# Nanobody replacements against a CobE/GbiG C-terminal domain, round by round

The target is a CobE/GbiG C-terminal domain-containing protein from Acetobacteraceae, and the binder is a nanobody, numbered sequentially along the chain shown.

Target sequence: MIVGGLGCRLEASPEAMVEVVKQAIATWGLPHCFAVPPFRARHAAVQAVAQFFSLPVRTVDLLALASAQPRCLTHSERARITMGFGSIAEGCALAALGPQGRLLGARLAGEGVTCAFATRAGRVFSR

Starting nanobody sequence: QVQLVETGGGLVQPGGSLKLSCAASGSISSFNSMGWYRQAPGKQRELVATMNSSGSTLSEDSVKGRFTISRDNAKNTVYLQMNSLKPEDTAVYYCNAIRADDSFERYWGQGTQVTVSS

A model of the two together, with the target as the first chain:
């Protein structure tokens, strides 16, 4: 299962988010869903990604997002100051998957937007 | 060990159709995604169409409405139906599969040539 975590500034354009997610999909494959913090769930860029890719968007629990921060590969001081979390995209992808989730790589960035994909070992999905 | 074998490429006139097949040596239900990439001479390899294990698809904008990705799990095969072909569709088409369970694994076929020329 692959989850795409999304982060954006308030002024981020929907087009910038769609483009950075296209780049991530070319790199890591088509995710099963996206994950965002609750305070961005209605942002136009997030809604555009859900519509363009026809994939569900989940909100993550803020305590889970906080708990995921030490496992993130990158941190933004601006994001930490403005939103309370240094790693939104990476943190949301990990939070959606729980403690056994792992990042497929560091976030990709566009203009005011970020995305990061994570996966979880399929213990229930065994071959 | 996963092997992917593409077939169905060839020479076709503009406006024509081709159906590419990608046969996998194992169950395709085990992949997180499978898809088609293409590489034209002097260009980087680009995503054409992909499908995840839930059946959701994505196609590049320039091929939407013309190309359709599908699969047959019983035959362990992924298809690319290409209609209304244009000269700019000329490329080597590669099958790709991704398994992201314990590790990230990405598999490529050897590619099949598609040439659209009058």
């Amino acid at each position: 299962m692959i989850v795409g975590g999304l982060g954006c500034r308030l002024e981020a354009s929907p087009e910038a988010m769609v483009e950075v997610v296209k780049q991530a999909i070319a790199t890591w494959g088509l995710p099963h869903c996206f994950a965002v913090p609750p305070f961005r769930a209605r942002h136009a860029a997030v809604q555009a990604v859900a519509q363009f890719f026809s994939l569900p968007v989940r909100t993550v629990d803020l305590l889970a997002l906080a708990s995921a921060q030490p496992r993130c590969l990158t941190h933004s001081e601006r994001a930490r100051i403005t939103m309370g979390f240094g790693s939104i995209a990476e943190g949301c992808a990990l939070a959606a998957l729980g403690p056994q989730g792992r990042l497929l790589g560091a976030r990709l960035a566009g203009e005011g937007v970020t995305c990061a994909f994570a996966t979880r070992a399929g213990r229930v999905f065994s071959r | 060990q996963v092997q992917l074998v593409e077939t169905g490429g060839g020479l076709v006139q503009p406006g024509g159709s081709l159906k590419l097949s990608c046969a996998a040596s194992g169950s395709i239900s085990s992949f997180n995604s499978m898809g088609w990439y293409r590489q034209a001479p002097g260009k980087q390899r680009e995503l054409v169409a992909t499908m995840n294990s839930s059946g959701s698809t994505l196609s590049e904008d320039s091929v939407k409405g013309r190309f359709t990705i599908s699969r047959d799990n019983a035959k362990n095969t992924v298809y690319l139906q290409m209609n209304s072909l244009k000269p700019e569709d000329t490329a080597v088409y590669y099958c790709n599969a991704i398994r992201a369970d314990d590790s990230f694994e990405r598999y490529w076929g050897q590619g099949t040539q598609v040439t659209v020329s009058s």

Everything below is computed, structures and outcomes alike: a structure prediction model judged each interface, and no assay was run.

## The tips of CDR3 and CDR1

The first round tested Arg99 to Glu in CDR3. Outcome of Arg99 to Glu: predicted to destabilize the complex with the target, by a large margin. Arg99 had no steady contact with the target in the parent sequence, so there was no obvious interaction to lose. With Glu99, the model could no longer place the residue against the target with confidence. The replacement reverses a charge, which may matter to the loop or its surroundings, but the contacts don't show how. The parent sequence kept Arg99.

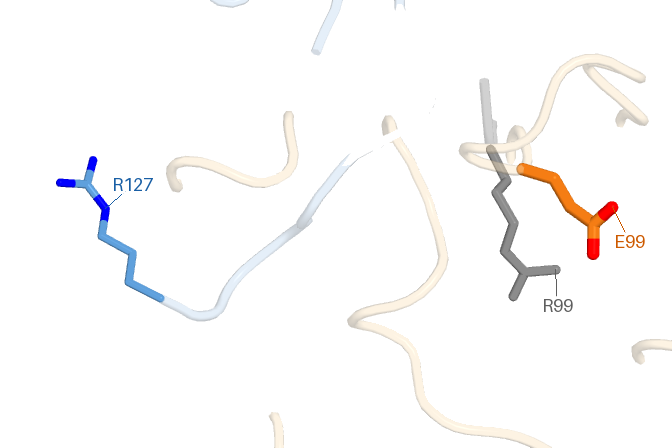
Arg99 to Glu in the binder, with the old side chain in gray, the new one in orange and the target's Arg127 in blue. The close-ups each come from a single predicted structure, whose polar contacts are dashed; the discussion ignores those that don't recur across predictions.

Next came Ser30 to Phe in CDR1. Against the target, the Ser30 to Phe variant was predicted to perform about on par with the parent sequence. Ser30 made no steady contact, and neither did Phe30. A large aromatic ring replaced a small polar side chain without finding a lasting partner, which probably explains why so little changed. Ser30 stayed.

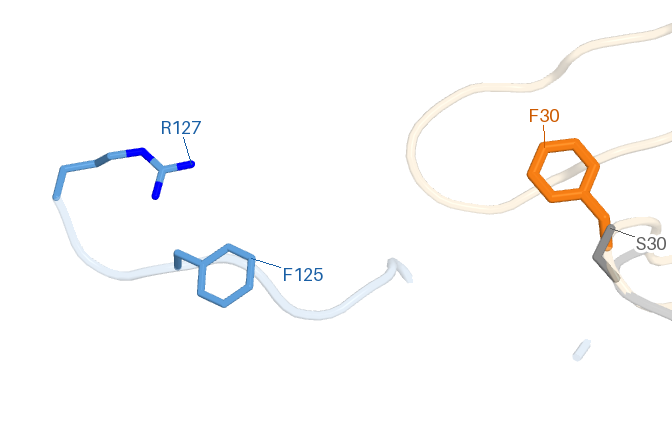
Ser30 to Phe in the binder, shown with the target's Phe125 and Arg127.

The following round returned to CDR3 with Asp101 to Gly. Our calculations indicated that Asp101 to Gly favored complex formation with the target, a plain gain. Asp101 had only grazed a stretch of the target made up of Arg102, Thr119, Arg120, Ala121 and Gly122. Gly101 has no side chain to offer, but its backbone formed a hydrogen bond to the target's Arg102. The likely reason is size: removing the side chain may have let the loop settle closer. Gly101 was carried forward into the new parent sequence.

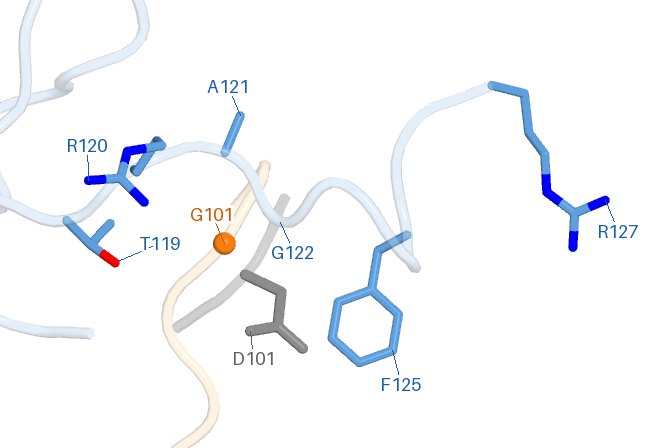
Asp101 to Gly in the binder, shown with the target's Thr119, Arg120, Ala121, Gly122, Phe125 and Arg127.

## The far end of CDR3

This round tested Arg106 to Tyr. Our model suggests that Arg106 to Tyr strongly hinders recognition of the target. In the parent sequence, the side chain of Arg106 hydrogen-bonded to the target's backbone at Ala26 and Thr27. Tyr106 had no confidently predicted position, so those bonds could not be counted on. Tyr can form hydrogen bonds too, but it is uncharged and shaped differently, and it was probably a poor stand-in for Arg here. Arg106 stayed.

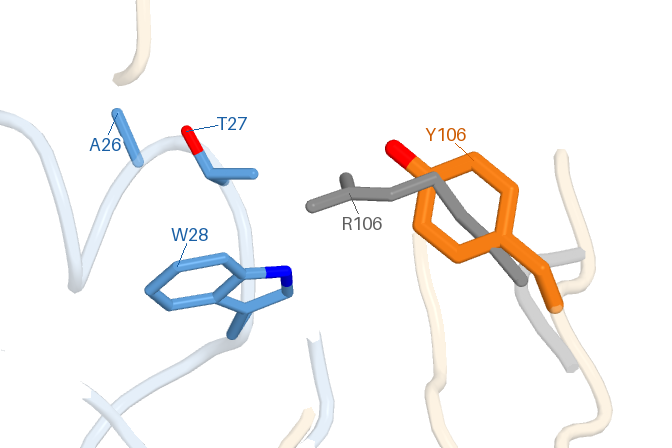
Arg106 to Tyr in the binder, with the variant laid onto the earlier design's pose beside the target's Ala26, Thr27 and Trp28.

Two positions back along the loop, Phe104 was changed to Met. With Phe104 to Met, the overall complex was predicted to be much more loosely bound. Phe104 sat against the target's Trp28 and Leu104, and Met104 still reached both. One contact disappeared elsewhere, between the binder's Ala100 and the target's Ile2. Met is greasy but not aromatic, so the loss of a flat ring next to Trp28 is a reasonable suspect, though the contact list alone doesn't account for so large a drop. Phe104 stayed.

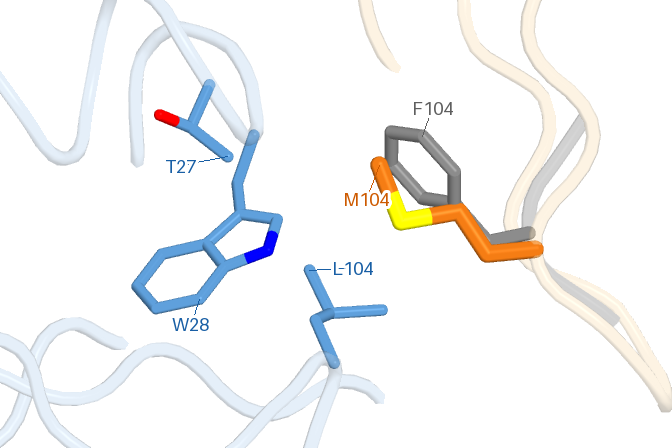
Phe104 to Met in the binder, shown with the target's Thr27, Trp28 and Leu104.

## CDR2 and the Leu30 to His32 loop

Asn52 in CDR2 was replaced next, with Ser. In the presence of Asn52 to Ser, binding to the target was predicted to be greatly diminished. Asn52 had lain against the target's Leu30 and His32, while its side chain hydrogen-bonded to the backbone of Pro31. Ser52 kept only the Leu30 contact. Two neighbors suffered as well: the binder's Ser53 lost its hydrogen bond to His32, and Leu58 lost its contact with Leu30. Ser is shorter than Asn, and probably couldn't span the same distance. Asn52 stayed.

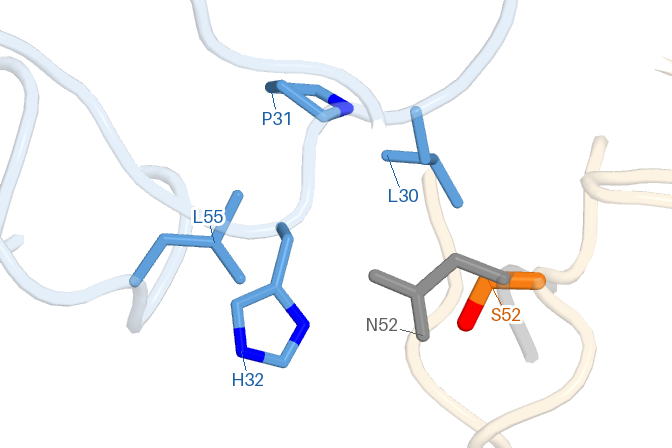
Asn52 to Ser in the binder, shown with the target's Leu30, Pro31, His32 and Leu55.

The next round made two replacements together, Ser53 to Arg in CDR2 and Gly101 to Ala in CDR3. Outcome of Ser53 to Arg with Gly101 to Ala: predicted to destabilize the complex with the target, again by a large margin. Ser53 had hydrogen-bonded to the target's His32, whereas Arg53 found no steady partner, and Asn52 lost its contact with His32 too. At position 101, the backbone hydrogen bond to the target's Arg102 survived. The visible losses were therefore on the CDR2 side, where a long, charged side chain may have fitted badly, but the pair was never separated and the blame can't be assigned. Ser53 and Gly101 both stayed.

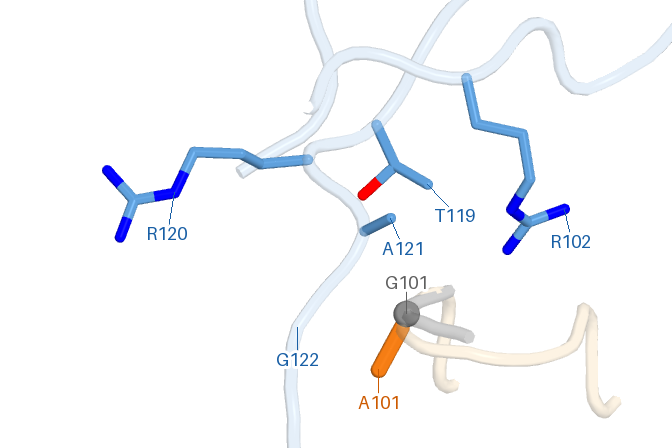
Gly101 to Ala in the binder, shown with the target's Arg102, Thr119, Arg120, Ala121 and Gly122.

Thr57 to Ser, also in CDR2, followed. Against the target, the Thr57 to Ser variant was predicted to perform about as well as the parent sequence. Thr57 only brushed the target's Leu30, and Ser57 did the same. The two side chains differ by one methyl group, and with so light a contact there was probably little to gain or lose. Thr57 stayed.

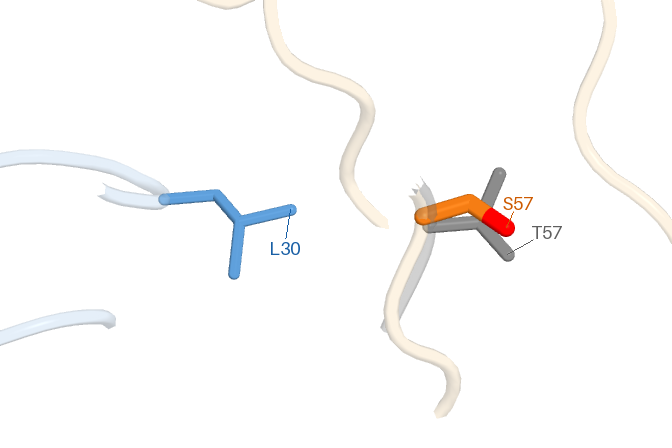
Thr57 to Ser in the binder, shown with the target's Leu30.

Asn52 was then tested again, this time as His. Our calculations indicated that Asn52 to His strongly disfavored complex formation with the target. The parent sequence still had Asn52 against Leu30 and His32 and bonded to the backbone of Pro31. His52 had no reliable predicted placement, so none of that could be assumed to remain. His is polar, like Asn, but its ring is bulkier, which may not suit this spot. Asn52 stayed.

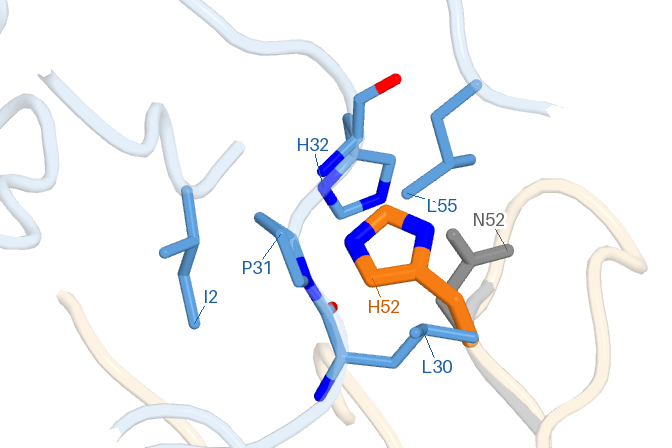
Asn52 to His in the binder, with the variant laid onto the earlier design's pose beside the target's Ile2, Leu30, Pro31, His32 and Leu55.

## CDR2 beside Phe53, and its link to CDR3

Another double replacement came next: Leu58 to Tyr in CDR2 and Asp102 to Gly in CDR3. Our model suggests that Leu58 to Tyr with Asp102 to Gly enhances recognition of the target, a plain improvement. Leu58 had touched the target's Ile25, Leu30 and Phe53. Tyr58 kept Leu30 and Phe53 but gave up Ile25, which the binder's Leu47 then contacted instead. In CDR3, the backbone of residue 102 held its hydrogen bond to the target's Arg102, while the backbone of Gly101 lost its own. An aromatic residue beside Phe53 is a plausible source of the gain, but so is the removal of Asp102's charge and bulk, and the round can't tell them apart. Tyr58 and Gly102 were both carried forward.

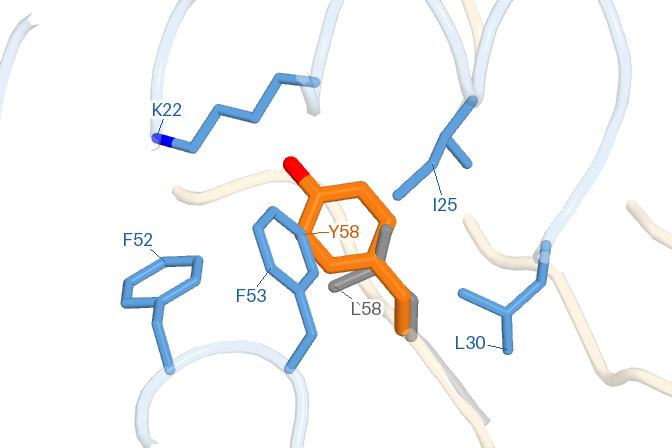
Leu58 to Tyr in the binder, shown with the target's Lys22, Ile25, Leu30, Phe52 and Phe53.

Position 52 came up again with Asn52 to Arg. With Asn52 to Arg, the overall complex was predicted to be far more loosely bound. On paper, Arg52 looked well connected. It kept the contacts with Leu30 and His32 and the hydrogen bond to Pro31's backbone, and added hydrogen bonds to His32 and its backbone. The one listed loss was Ser53's hydrogen bond to His32. That seems too small to explain the result, though the size and charge of Arg may carry a cost that the contacts don't show. Asn52 stayed.

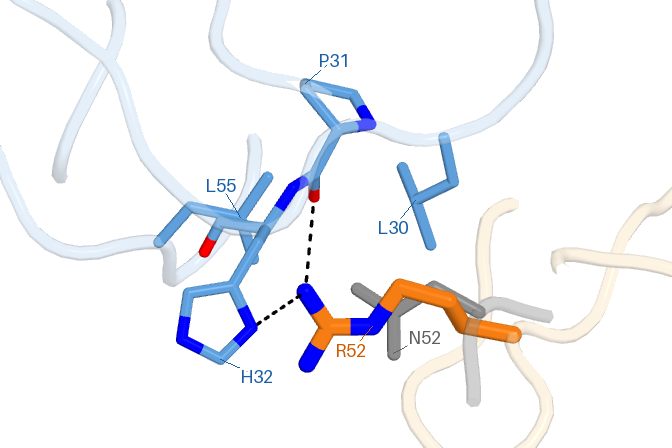
Asn52 to Arg in the binder, shown with the target's Leu30, Pro31, His32 and Leu55.

The next round paired Ser30 to Val in CDR1 with Asn52 to Val in CDR2. In the presence of Ser30 to Val with Asn52 to Val, binding to the target was predicted to be greatly diminished. Neither Ser30 nor Val30 had a steady contact. Val52 still rested against Leu30 and His32, but the hydrogen bond to Pro31's backbone was gone, as expected for a side chain with no polar group. That loss is the likelier cause, though the two replacements weren't tested apart. Both original residues stayed.

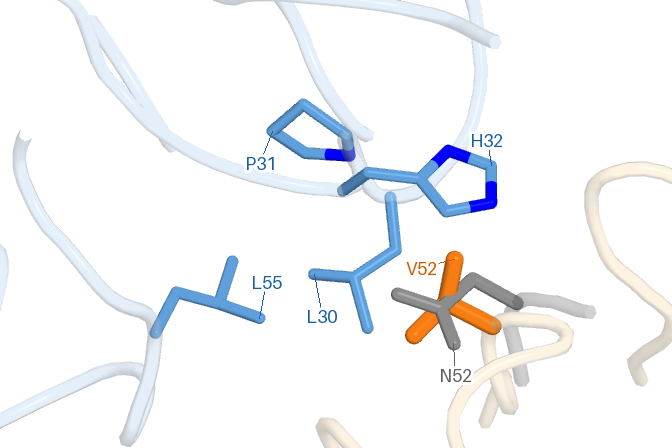
Asn52 to Val in the binder, shown with the target's Leu30, Pro31, His32 and Leu55.

## The outer edges of CDR1 and CDR3

Ser30 was then changed to Ile on its own. Outcome of Ser30 to Ile: predicted to leave the complex with the target about unchanged. Unlike Ser30, Ile30 did find a partner, settling against the target's Phe125. A greasy contact of that kind might be expected to help, but any benefit was too small to show. Ser30 stayed.

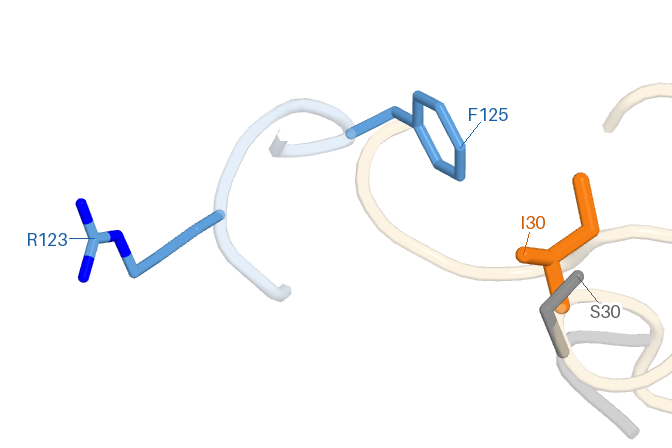
Ser30 to Ile in the binder, shown with the target's Arg123 and Phe125.

In CDR3, Ser103 to Phe was next. Against the target, the Ser103 to Phe variant was predicted to perform roughly on par with the parent sequence. Ser103 had no steady contact, and Phe103 managed only a glancing one with the target's Arg102. The added ring probably gained too little contact to matter. Ser103 stayed.

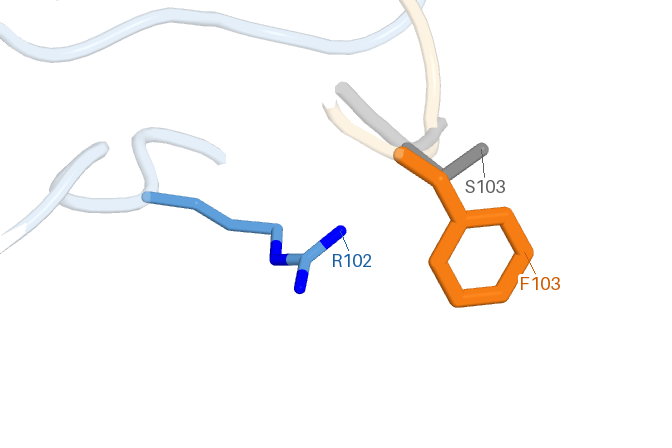
Ser103 to Phe in the binder, shown with the target's Arg102.

## CDR2 over Gly29 and Leu30

Here Thr50 in CDR2 was replaced with Ile. Our calculations indicated that Thr50 to Ile favored complex formation with the target, a plain gain. In the parent sequence of this round, Thr50 made only light contact with the target's Ile25 and Leu30. Ile50 sat firmly against Gly29 and Leu30, and the side chain of the binder's Ser33 gained a hydrogen bond to Leu30's backbone. Ile is larger and greasier than Thr, which probably suits a neighbor like Leu30. Ile50 was carried forward.

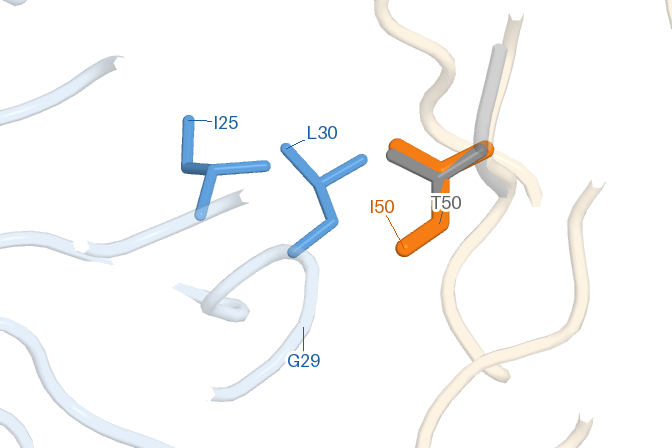
Thr50 to Ile in the binder, shown with the target's Ile25, Gly29 and Leu30.

Two Trp residues were then introduced together, Ser54 to Trp in CDR2 and Gly102 to Trp in CDR3. Our model suggests that Ser54 to Trp with Gly102 to Trp does not noticeably affect recognition of the target. Both gained contacts: Trp54 with the target's Met1 and His32, where Ser54 had only grazed His32, and Trp102 with Ala121 and Gly122, where Gly102 had no steady partner. The extra surface may have been offset by the cost of placing two bulky rings, or one replacement may have masked the other. Ser54 and Gly102 stayed.

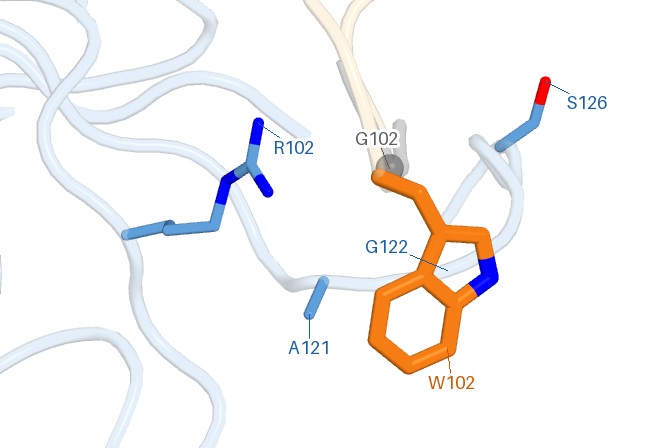
Gly102 to Trp in the binder, shown with the target's Arg102, Ala121, Gly122 and Ser126.

## The base of CDR3 and the flanks of CDR2

Ile98 to Val and Ala100 to Thr, both in CDR3, were tested as a pair. With Ile98 to Val and Ala100 to Thr, the overall complex was predicted to be much more loosely bound. Ile98 had nestled against the target's Trp28, while Ala100 touched Thr119 and hydrogen-bonded to it through its backbone. Neither new residue had a confident position. Val is smaller than Ile and Thr is larger than Ala, so either could have upset a close fit, and the round doesn't say which did. Ile98 and Ala100 stayed.

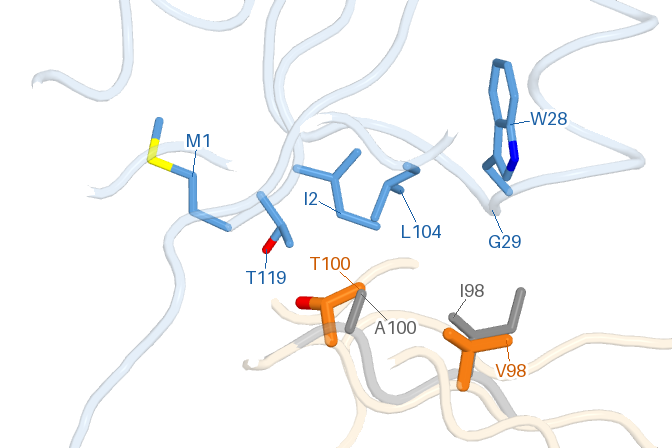
Ala100 to Thr and Ile98 to Val in the binder, with the variant laid onto the earlier design's pose beside the target's Met1, Ile2, Trp28, Gly29, Leu104 and Thr119.

Met51 to Ile and Thr57 to Met, both in CDR2, were also made together. In the presence of Met51 to Ile with Thr57 to Met, binding to the target was predicted to be about unaffected. Met51 had only skimmed the target's Leu30, and Ile51 had no steady contact. Met57, like Thr57, lightly met Leu30 and Phe53. Contacts this slight probably left little to change. Met51 and Thr57 stayed.

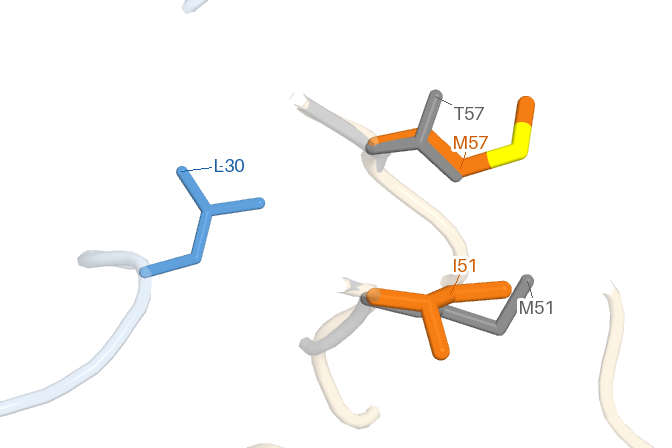
Thr57 to Met and Met51 to Ile in the binder, shown with the target's Leu30.

## The finished design

The best design overall was the parent sequence that emerged from the Thr50 to Ile round. It carries four changes from the start: Thr50 to Ile, Leu58 to Tyr, Asp101 to Gly and Asp102 to Gly. It was predicted to be far better than the starting nanobody, with a confidently modelled interface.

Final nanobody sequence: QVQLVETGGGLVQPGGSLKLSCAASGSISSFNSMGWYRQAPGKQRELVAIMNSSGSTYSEDSVKGRFTISRDNAKNTVYLQMNSLKPEDTAVYYCNAIRAGGSFERYWGQGTQVTVSS

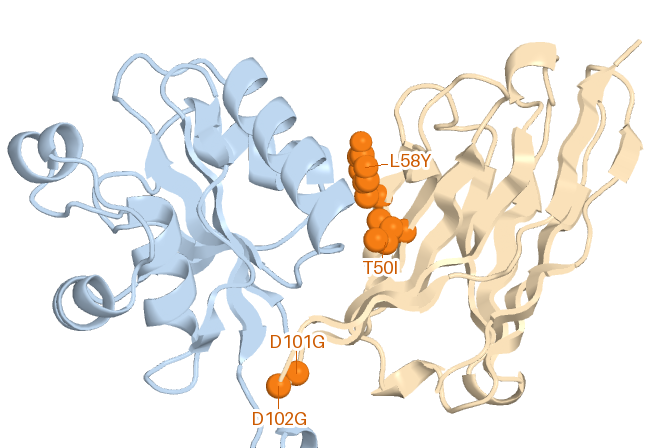
The whole final complex, with the target in pale blue, the binder in pale orange and the side chains that differ from the start as orange spheres.

## What this target wants from a binder

The predictions favor a CDR2 that is greasy where it meets Leu30 and polar where it meets Pro31 and His32. Ile at position 50 beat Thr in a clean test. Tyr at position 58, next to Leu30, Phe52 and Phe53, is promising, but it arrived together with Gly102. Asn52 looks hardest to replace: Ser, His and Arg each did far worse alone, as did Val alongside a change at position 30. Its hydrogen bond to Pro31's backbone seems useful but not sufficient, since Arg52 kept it and still fared badly. Ser53 is best left small, with the caution that Arg53 was only tried alongside Ala101.

In CDR3, the predictions favor Phe104 against Trp28 and Leu104, and Arg106 reaching the backbone of Ala26 and Thr27. Ile98 and Ala100 are best kept, though they were only tested as a pair. Gly101 improved on Asp101, and Gly102 may have helped too. Arg99 shouldn't be turned into Glu, even though its contacts don't explain why.

Tyr37, bonded to Ala26's backbone, and Asp61, in a salt bridge with the target's Lys22, also belong to the modelled interface. Neither was varied, so their importance is assumed rather than tested. Positions 30, 57 and 103 look tolerant, and extra bulk there bought nothing visible. The same held for the paired Trp residues at 54 and 102. On these predictions, a few well-fitted contacts around Leu30, Pro31 and Trp28 count for more than added surface at the edges.